# Side-chain swaps in a minibinder against an Immunity protein 63 domain-containing protein

The target was an Immunity protein 63 domain-containing protein from Gammaproteobacteria.

Target sequence: MPMKSIEYIQKEVALIGEALCGESKPAYLFSVASSPTHSGAPHIEIAGDEYHFVVTERGSEFERRKTKDVDDILYWLVEGDVGDLARSCELKNRVEAQDSRRLWFQKELELLNAVNRGWAKRKEAEQKQVLNEHPFRDSI

Starting binder: GLDEVVDAAFDAFLRGDEAELERVLRRQSKSGRAAKEEILRFYEEEGMSNKAKADAKRYIRAIVAKLMAEQ

Co-folded model of the target and the binder:
Amino acid sequence: MPMKSIEYIQKEVALIGEALCGESKPAYLFSVASSPTHSGAPHIEIAGDEYHFVVTERGSEFERRKTKDVDDILYWLVEGDVGDLARSCELKNRVEAQDSRRLWFQKELELLNAVNRGWAKRKEAEQKQVLNEHPFRDSI
Amino acid sequence: GLDEVVDAAFDAFLRGDEAELERVLRRQSKSGRAAKEEILRFYEEEGMSNKAKADAKRYIRAIVAKLMAEQ
């Protein structure tokens, strides 16, 4: 499959951000960087026939995921920002004595399902794996 | 500012230094102990994958921002 440009990926993620947030979108979300951020948020690089998803921490490389599939890099980028939205939503709507993941896991699936049903299913499988190892635990 | 507090909290989190994490957060708000517990639950529940660590820094930023707004 032909490689997409960094600009294509940035535009696709930005359009998704507008669809999910409209005028309420924080400027730092769905704004894909092409250079290190050191914030937990990734940047992207293209090298040969691979897309690279890169996370840095104050000058060091924390993680580098490589893929030839543009759907993978888009999923990784969008899922990360959706996670940030979902956690922020939970913080604003916190239910005391409830595992905070109950609300933000649900919100992640809601947001991803509005964008891409396949991505929502992919995230749901990832959440199930997390819960298998770390079940919900309600209490402060 | 925000970035400096976030970096300090994230560094303490990565080292597993619960006392330092609480100290950093309590400087921002009396809610800092509860905030520390939320961050430690995230770690226990999400595991130590590189993705989980990156997500933790983003979560810590959101929590610190909330604590600063409470001042």
């Amino acid at each position: 499959m032909p490689m997409k440009s960094i600009e294509y990926i940035q535009k696709e993620v930005a359009l998704i951000g507008e669809a999910l947030c409209g005028e309420s979108k924080p400027a730092y979300l769905f704004s894909v960087a092409s250079s290190p951020t050191h914030s937990g948020a990734p940047h992207i690089e293209i090298a040969g026939d691979e897309y690279h998803f890169v996370v840095t921490e104050r000058g060091s490389e924390f993680e580098r995921r490589k893929t030839k599939d543009v759907d993978d890099i888009l999923y990784w980028l969008v899922e990360g920002d959706v996670g940030d939205l979902a956690r922020s939503c939970e913080l604003k709507n916190r239910v005391e004595a409830q595992d905070s993941r109950r609300l933000w896991f649900q919100k992640e699936l809601e947001l991803l399902n509005a964008v891409n049903r396949g991505w929502a299913k992919r995230k749901e499988a990832e959440q199930k794996q997390v819960l298998n190892e770390h079940p919900f635990r309600d209490s402060i | 500012g925000l970035d400096e507090v976030v970096d300090a909290a994230f560094d303490a989190f990565l080292r597993g230094d619960e006392a330092e994490l609480e100290r950093v957060l309590r400087r921002q708000s009396k809610s800092g102990r509860a905030a520390k517990e939320e961050i430690l639950r995230f770690y226990e529940e999400e595991g130590m994958s590189n993705k989980a660590k990156a997500d933790a820094k983003r979560y810590i930023r959101a929590i610190v921002a909330k604590l600063m707004a409470e001042q």

All structures and binding outcomes here were computed predictions, not measurements.

## E45D+Y59V

In the starting binder, Glu45 on helix 3 formed a salt bridge with target Arg101, and Tyr59 on helix 4 lay against target Arg87 and Trp104. Shortening both gave a large predicted loss. The variant could not be placed reliably on the target, so reduced side-chain reach was only a possible explanation.

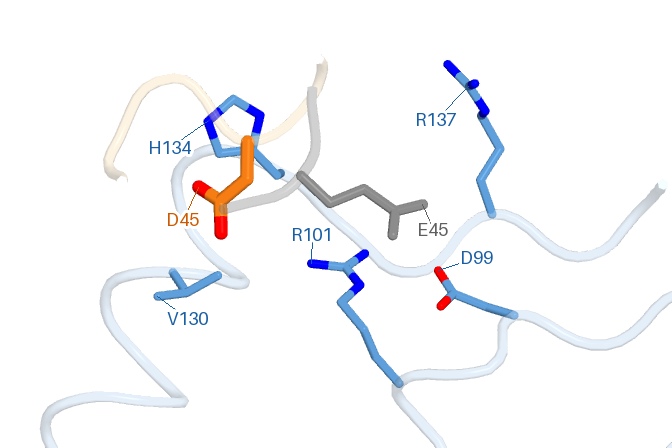
E45D overlaid on the earlier pose near target Asp99, Arg101 and Arg137, with the old side chain gray, the new orange and target residues blue. Dashes in these pictures mark polar contacts in a single prediction; the text counts only contacts that most of the models share.

## K51N+A54K

On binder helix 4, Lys51 paired with target Glu79, while Ala54 sat against target Gly40 and Val55. The swaps brought a large predicted loss, and no dependable model of the complex emerged. Asparagine could not supply the positive charge, and lysine may have crowded the alanine's space.

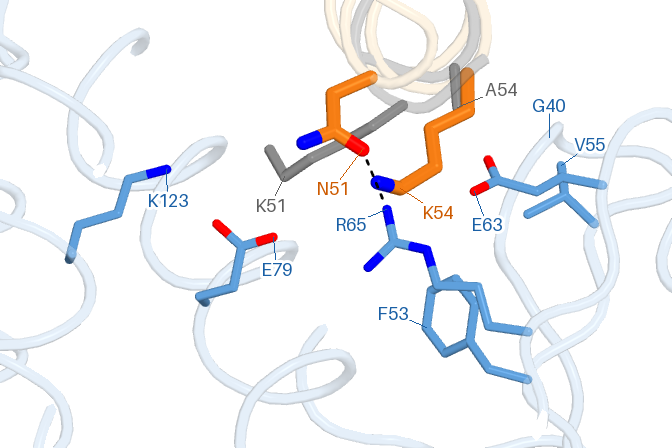
A54K and K51N near target Gly40, Val55, Glu63 and Glu79.

## F10W+R58K

Binder Phe10, on helix 1, touched target Glu57 and Phe62; binder Arg58, on helix 4, formed salt bridges with target Asp81 and Asp84. A predicted loss followed. Trp10 hydrogen-bonded to target Glu57 but left Phe62, and Lys58 touched target Asp84 without either bridge. Lysine probably could not replace arginine's broad, forked tip.

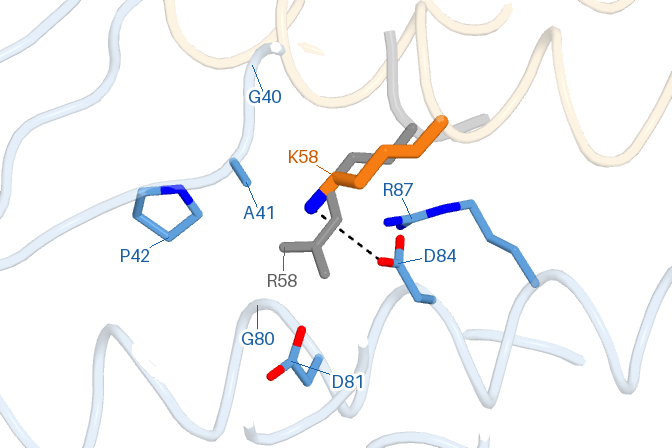
R58K near target Gly80, Asp81 and Asp84.

## E46Q+A54T

Binder Glu46, on helix 3, only grazed target Arg101, Phe105 and Val130, whereas Ala54 rested on target Gly40 and Val55. This variant produced a large predicted gain and replaced the starting design as the baseline.

Gln46 remained peripheral, and Thr54 kept the contact with target Val55. Elsewhere, binder Leu14 reached target Phe62, and binder Phe42 reached target Arg87. The helices may have settled more favorably, although neither swap could be credited alone.

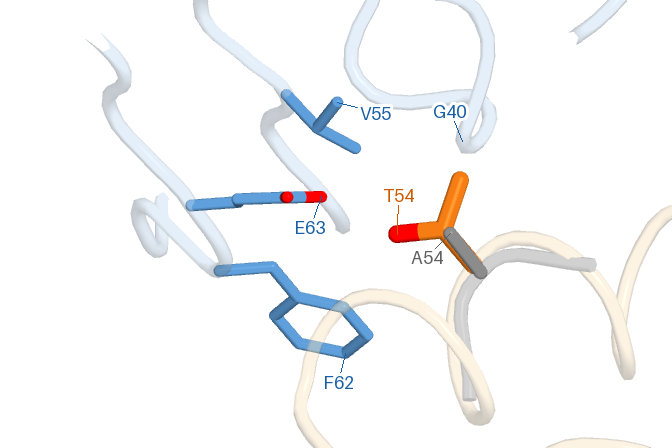
A54T near target Gly40, Val55, Phe62 and Glu63.

## K51N+A62V

These swaps replaced binder Lys51, the partner of target Glu79, and Ala62, which lay farther along helix 4 just within reach of target Ser88 and Leu91. The result was a predicted loss. Asn51 touched target Glu63 and Val62 met target Asp84 and Ser88, apparently too little to offset losing the salt bridge and several contacts with target Phe62.

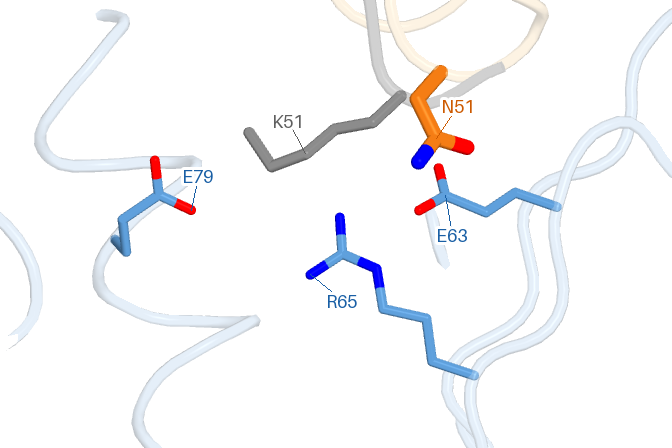
K51N near target Glu63, Arg65 and Glu79.

## K51I+D55N

Binder Lys51 bridged to target Glu79, and Asp55, one turn along, brushed target Arg87. Neutralizing both led to a large predicted loss. Ile51 nestled against target Phe53, Val55 and Glu63, while Asn55 found no lasting partner. The added hydrophobic contact seemed a poor exchange for the charges.

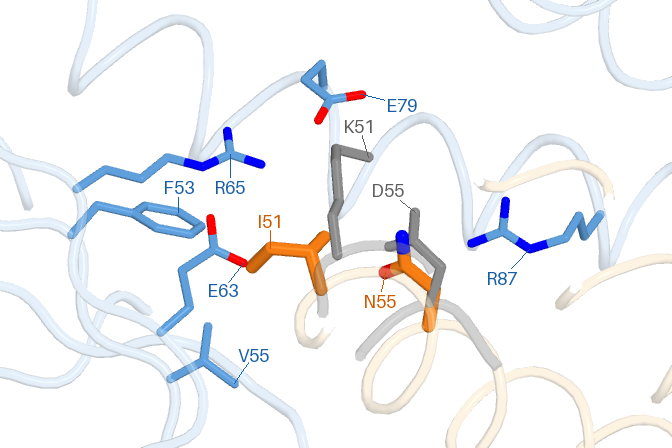
K51I and D55N near target Phe53, Val55, Glu79 and Arg87.

## D7W+F42D

Binder Asp7, on helix 1, formed a salt bridge with target Arg58, and Phe42, on helix 3, leaned on target Arg87 and Trp104. The predicted loss was large. No trustworthy binding arrangement remained to explain it, though removing an ion pair and an aromatic contact could have loosened separate parts of the interface.

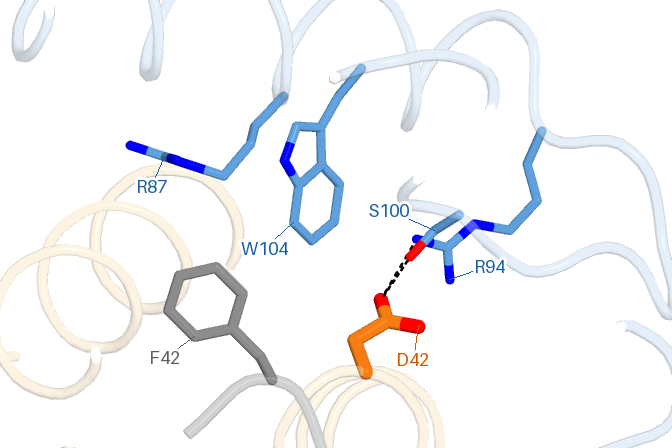
F42D near target Arg87, Arg94 and Trp104.

## F42E+D55Q

This variant replaced the binder's Phe42 ring, beside target Arg87 and Trp104, and its Asp55, at the fringe of that arginine. It showed a large predicted loss. Glu42 kept contact with target Trp104 but did not pair with Arg87, and Gln55 stayed marginal. The site probably suited a flat ring better than an acid, despite the nearby positive charge.

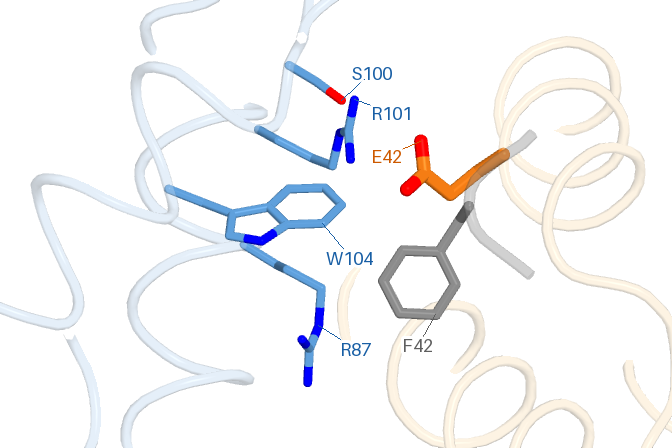
F42E near target Arg87, Arg101 and Trp104.

## D11G+E38I

Binder Asp11 on helix 1 and Glu38 on helix 3 formed salt bridges with target Arg58 and Arg94, respectively. Removing both acids gave a predicted loss. Gly11 had no persistent contact, and Ile38 merely rested against target Arg94. The missing charge pairs likely mattered, and glycine may also have weakened its helix.

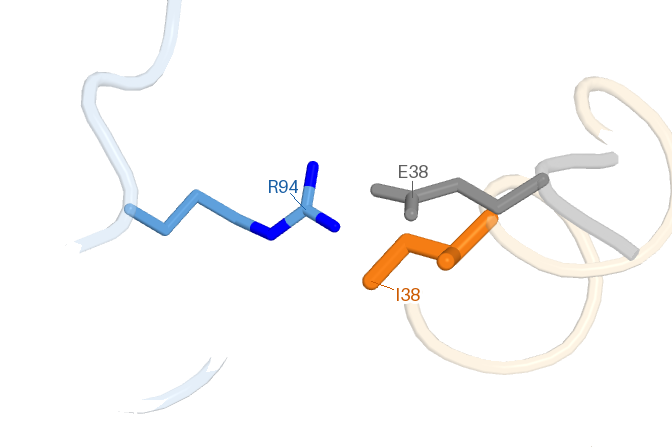
E38I beside target Arg94.

## D7E+D55H

Binder Asp7 held target Arg58 through a salt bridge and a backbone hydrogen bond, while Asp55 skirted target Arg87. A large predicted loss resulted. Glu7 lost the arginine but stayed near the like-charged target Glu57, and His55 lacked a stable contact. Acid length may therefore have mattered, although histidine's effect could not be separated.

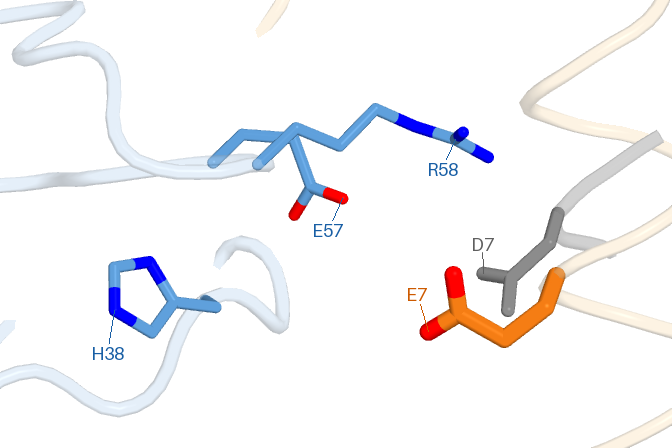
D7E near target His38, Glu57 and Arg58.

## F42M+K51L

Flexible nonpolar side chains replaced binder Phe42, which contacted target Arg87 and Trp104, and Lys51, which paired with target Glu79. The variant suffered a large predicted loss. Met42 retained only the tryptophan, and Leu51 made no consistent contact. Hydrophobicity alone apparently could not stand in for the ring and the charge.

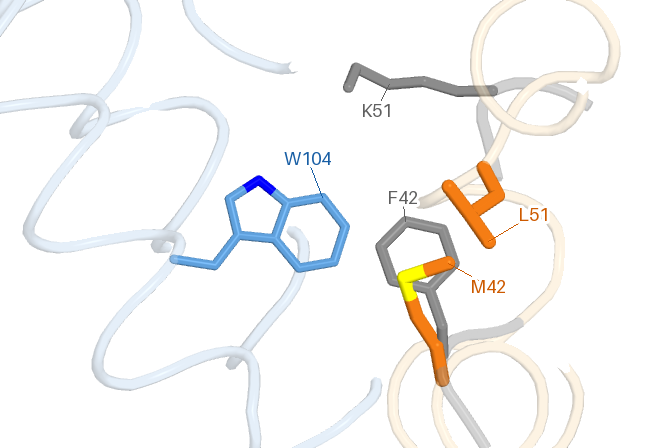
K51L and F42M with target Trp104, the old binder overlaid on the new pose.

## F10L+N50E

Binder Phe10 lay against target Glu57 and Phe62, and Asn50, on helix 4, hydrogen-bonded to the backbone of that same Phe62. Swapping them caused a large predicted loss. Leu10 kept only the glutamate contact, while Glu50 scarcely reached target Phe62 and Glu63. A weaker hold around the target's phenylalanine was the likely cause.

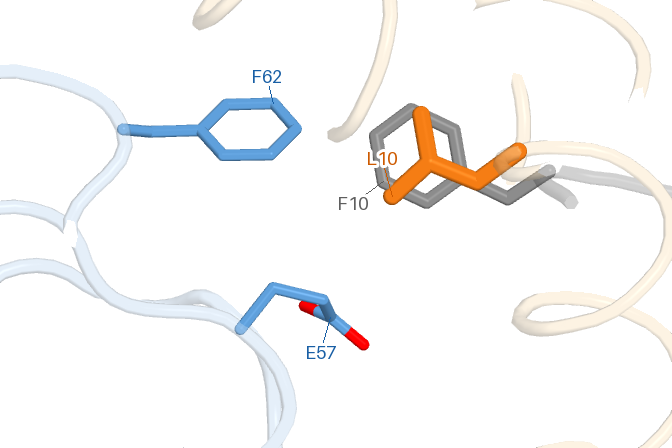
F10L near target Glu57 and Phe62.

## R41E+E45G

On the baseline's helix 3, Arg41 paired with target Asp99 and bonded to the backbone of target Arg137, while Glu45 bridged target Arg101 and Arg137. The outcome was a large predicted loss. Glu41 only skimmed target Arg137, and Gly45 offered just a backbone hydrogen bond to target Arg101. Dismantling this network of complementary charges probably accounted for the decline.

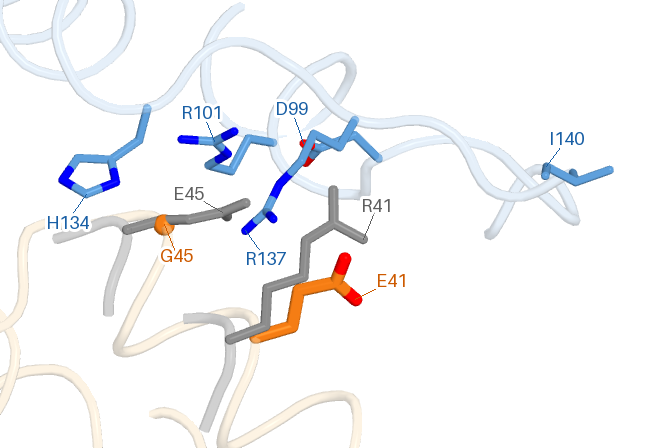
E45G and R41E near target Asp99, Arg101 and Arg137.

## Y59K+I63M

On binder helix 4, Tyr59 covered target Arg87 and Leu91, and Ile63 also touched that leucine. These swaps gave a large predicted loss. Both new side chains made only glancing contact. Their flexibility may have cost packing, and lysine would have brought positive charge toward the target's arginine.

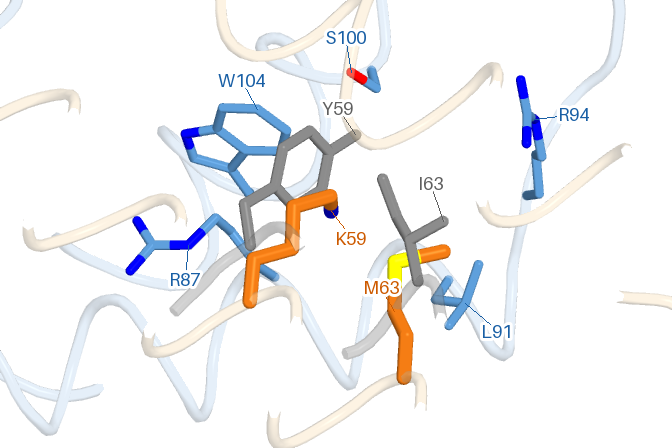
Y59K and I63M near target Arg87, Leu91 and Trp104.

## E38A+E45R

Binder Glu38 paired with target Arg94, and Glu45 with target Arg101 and Arg137. Trimming one acid and reversing the other's charge produced a large predicted loss. Ala38 hardly reached its former partner, while Arg45 lay against target Arg101 and Arg137, where repulsion had presumably replaced attraction.

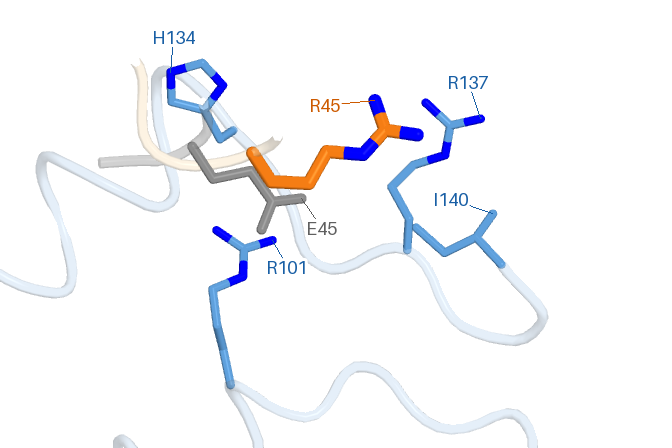
E45R near target Arg101, His134 and Arg137.

## R41A+E45S

Small neutral residues replaced binder Arg41, the partner of target Asp99, and Glu45, the partner of target Arg101 and Arg137. This was a predicted loss. Ala41 fell out of regular contact, and Ser45 simply touched target Arg101. The setback was milder than with R41E+E45G, perhaps because this variant introduced neither a reversed charge nor a helix-loosening glycine.

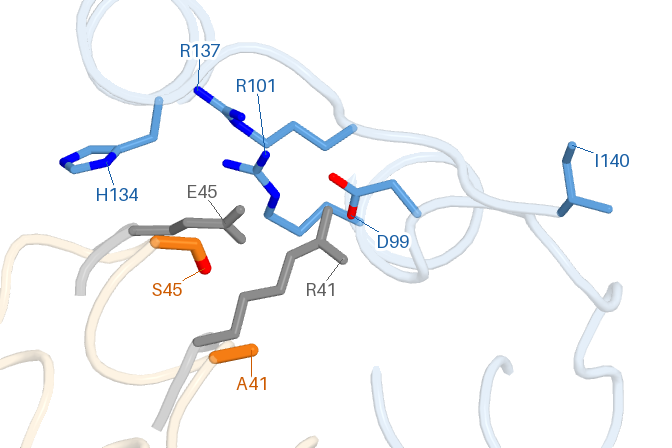
E45S and R41A near target Asp99, Arg101 and Arg137.

## K57R+A62L

On binder helix 4, Lys57 paired with target Glu57 and hydrogen-bonded to the backbone of target Ser39; Ala62 made only faint contact with target Ser88 and Leu91. The swaps yielded a predicted gain, and the variant became the baseline.

Arg57 preserved both polar interactions. Leu62 spread across target Asp84, Arg87, Ser88 and Leu91, although binder Ile63 lost its contact with target Leu91. Filling the space beside the former alanine plausibly helped, but neither swap was tested alone.

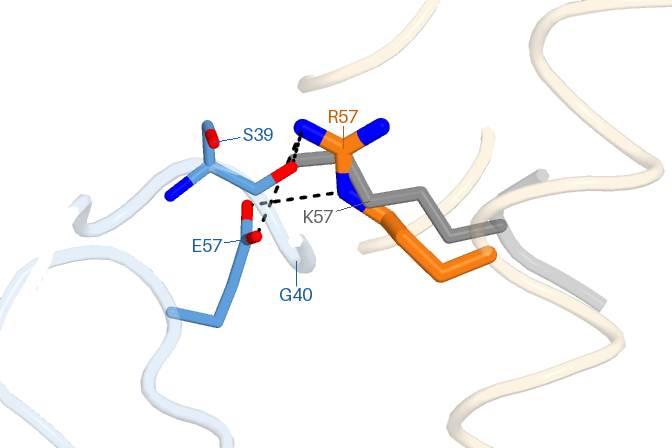
K57R near target Ser39, Gly40 and Glu57.

## E46Q+A54T+K57R+A62L

The best design overall carried these four swaps. It showed a large predicted gain over the start, with a confidently modelled interface.

Final binder: GLDEVVDAAFDAFLRGDEAELERVLRRQSKSGRAAKEEILRFYEEQGMSNKAKTDARRYIRLIVAKLMAEQ

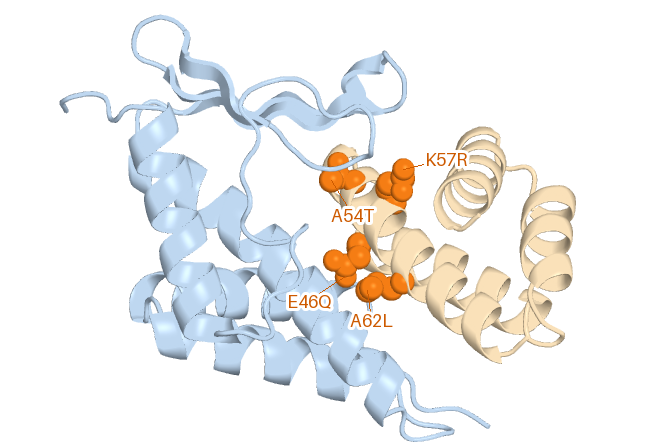
The final complex, with the target pale blue, the binder pale orange and the swapped side chains as orange spheres.

## What the predictions favored

Because swaps came in pairs, preferences at single positions remained inferences. On binder helix 4, the predictions favored positive side chains facing target acids: Lys51 for Glu79, arginine or lysine at 57 for Glu57, and Arg58 for Asp81 and Asp84. They also favored compact Thr54 against target Val55, Tyr59 against target Arg87, and Leu62 reaching toward target Ser88 and Leu91.

On binder helix 3, Glu38 and Glu45 suited the target's arginines, Arg41 complemented target Asp99, and Phe42 supplied a ring against target Arg87 and Trp104, with neutral Gln46 at the edge. On helix 1, Phe10 and Leu14 covered target Phe62, and aspartates at 7 and 11 suited the region around target Arg58.

The changes to avoid, by these predictions, were removing or reversing paired charges, replacing the interface aromatics, and placing a long lysine at binder position 54. Even variants carrying the charge-preserving E45D, R58K or D7E fared worse, suggesting that this target required matching reach and shape as well as charge.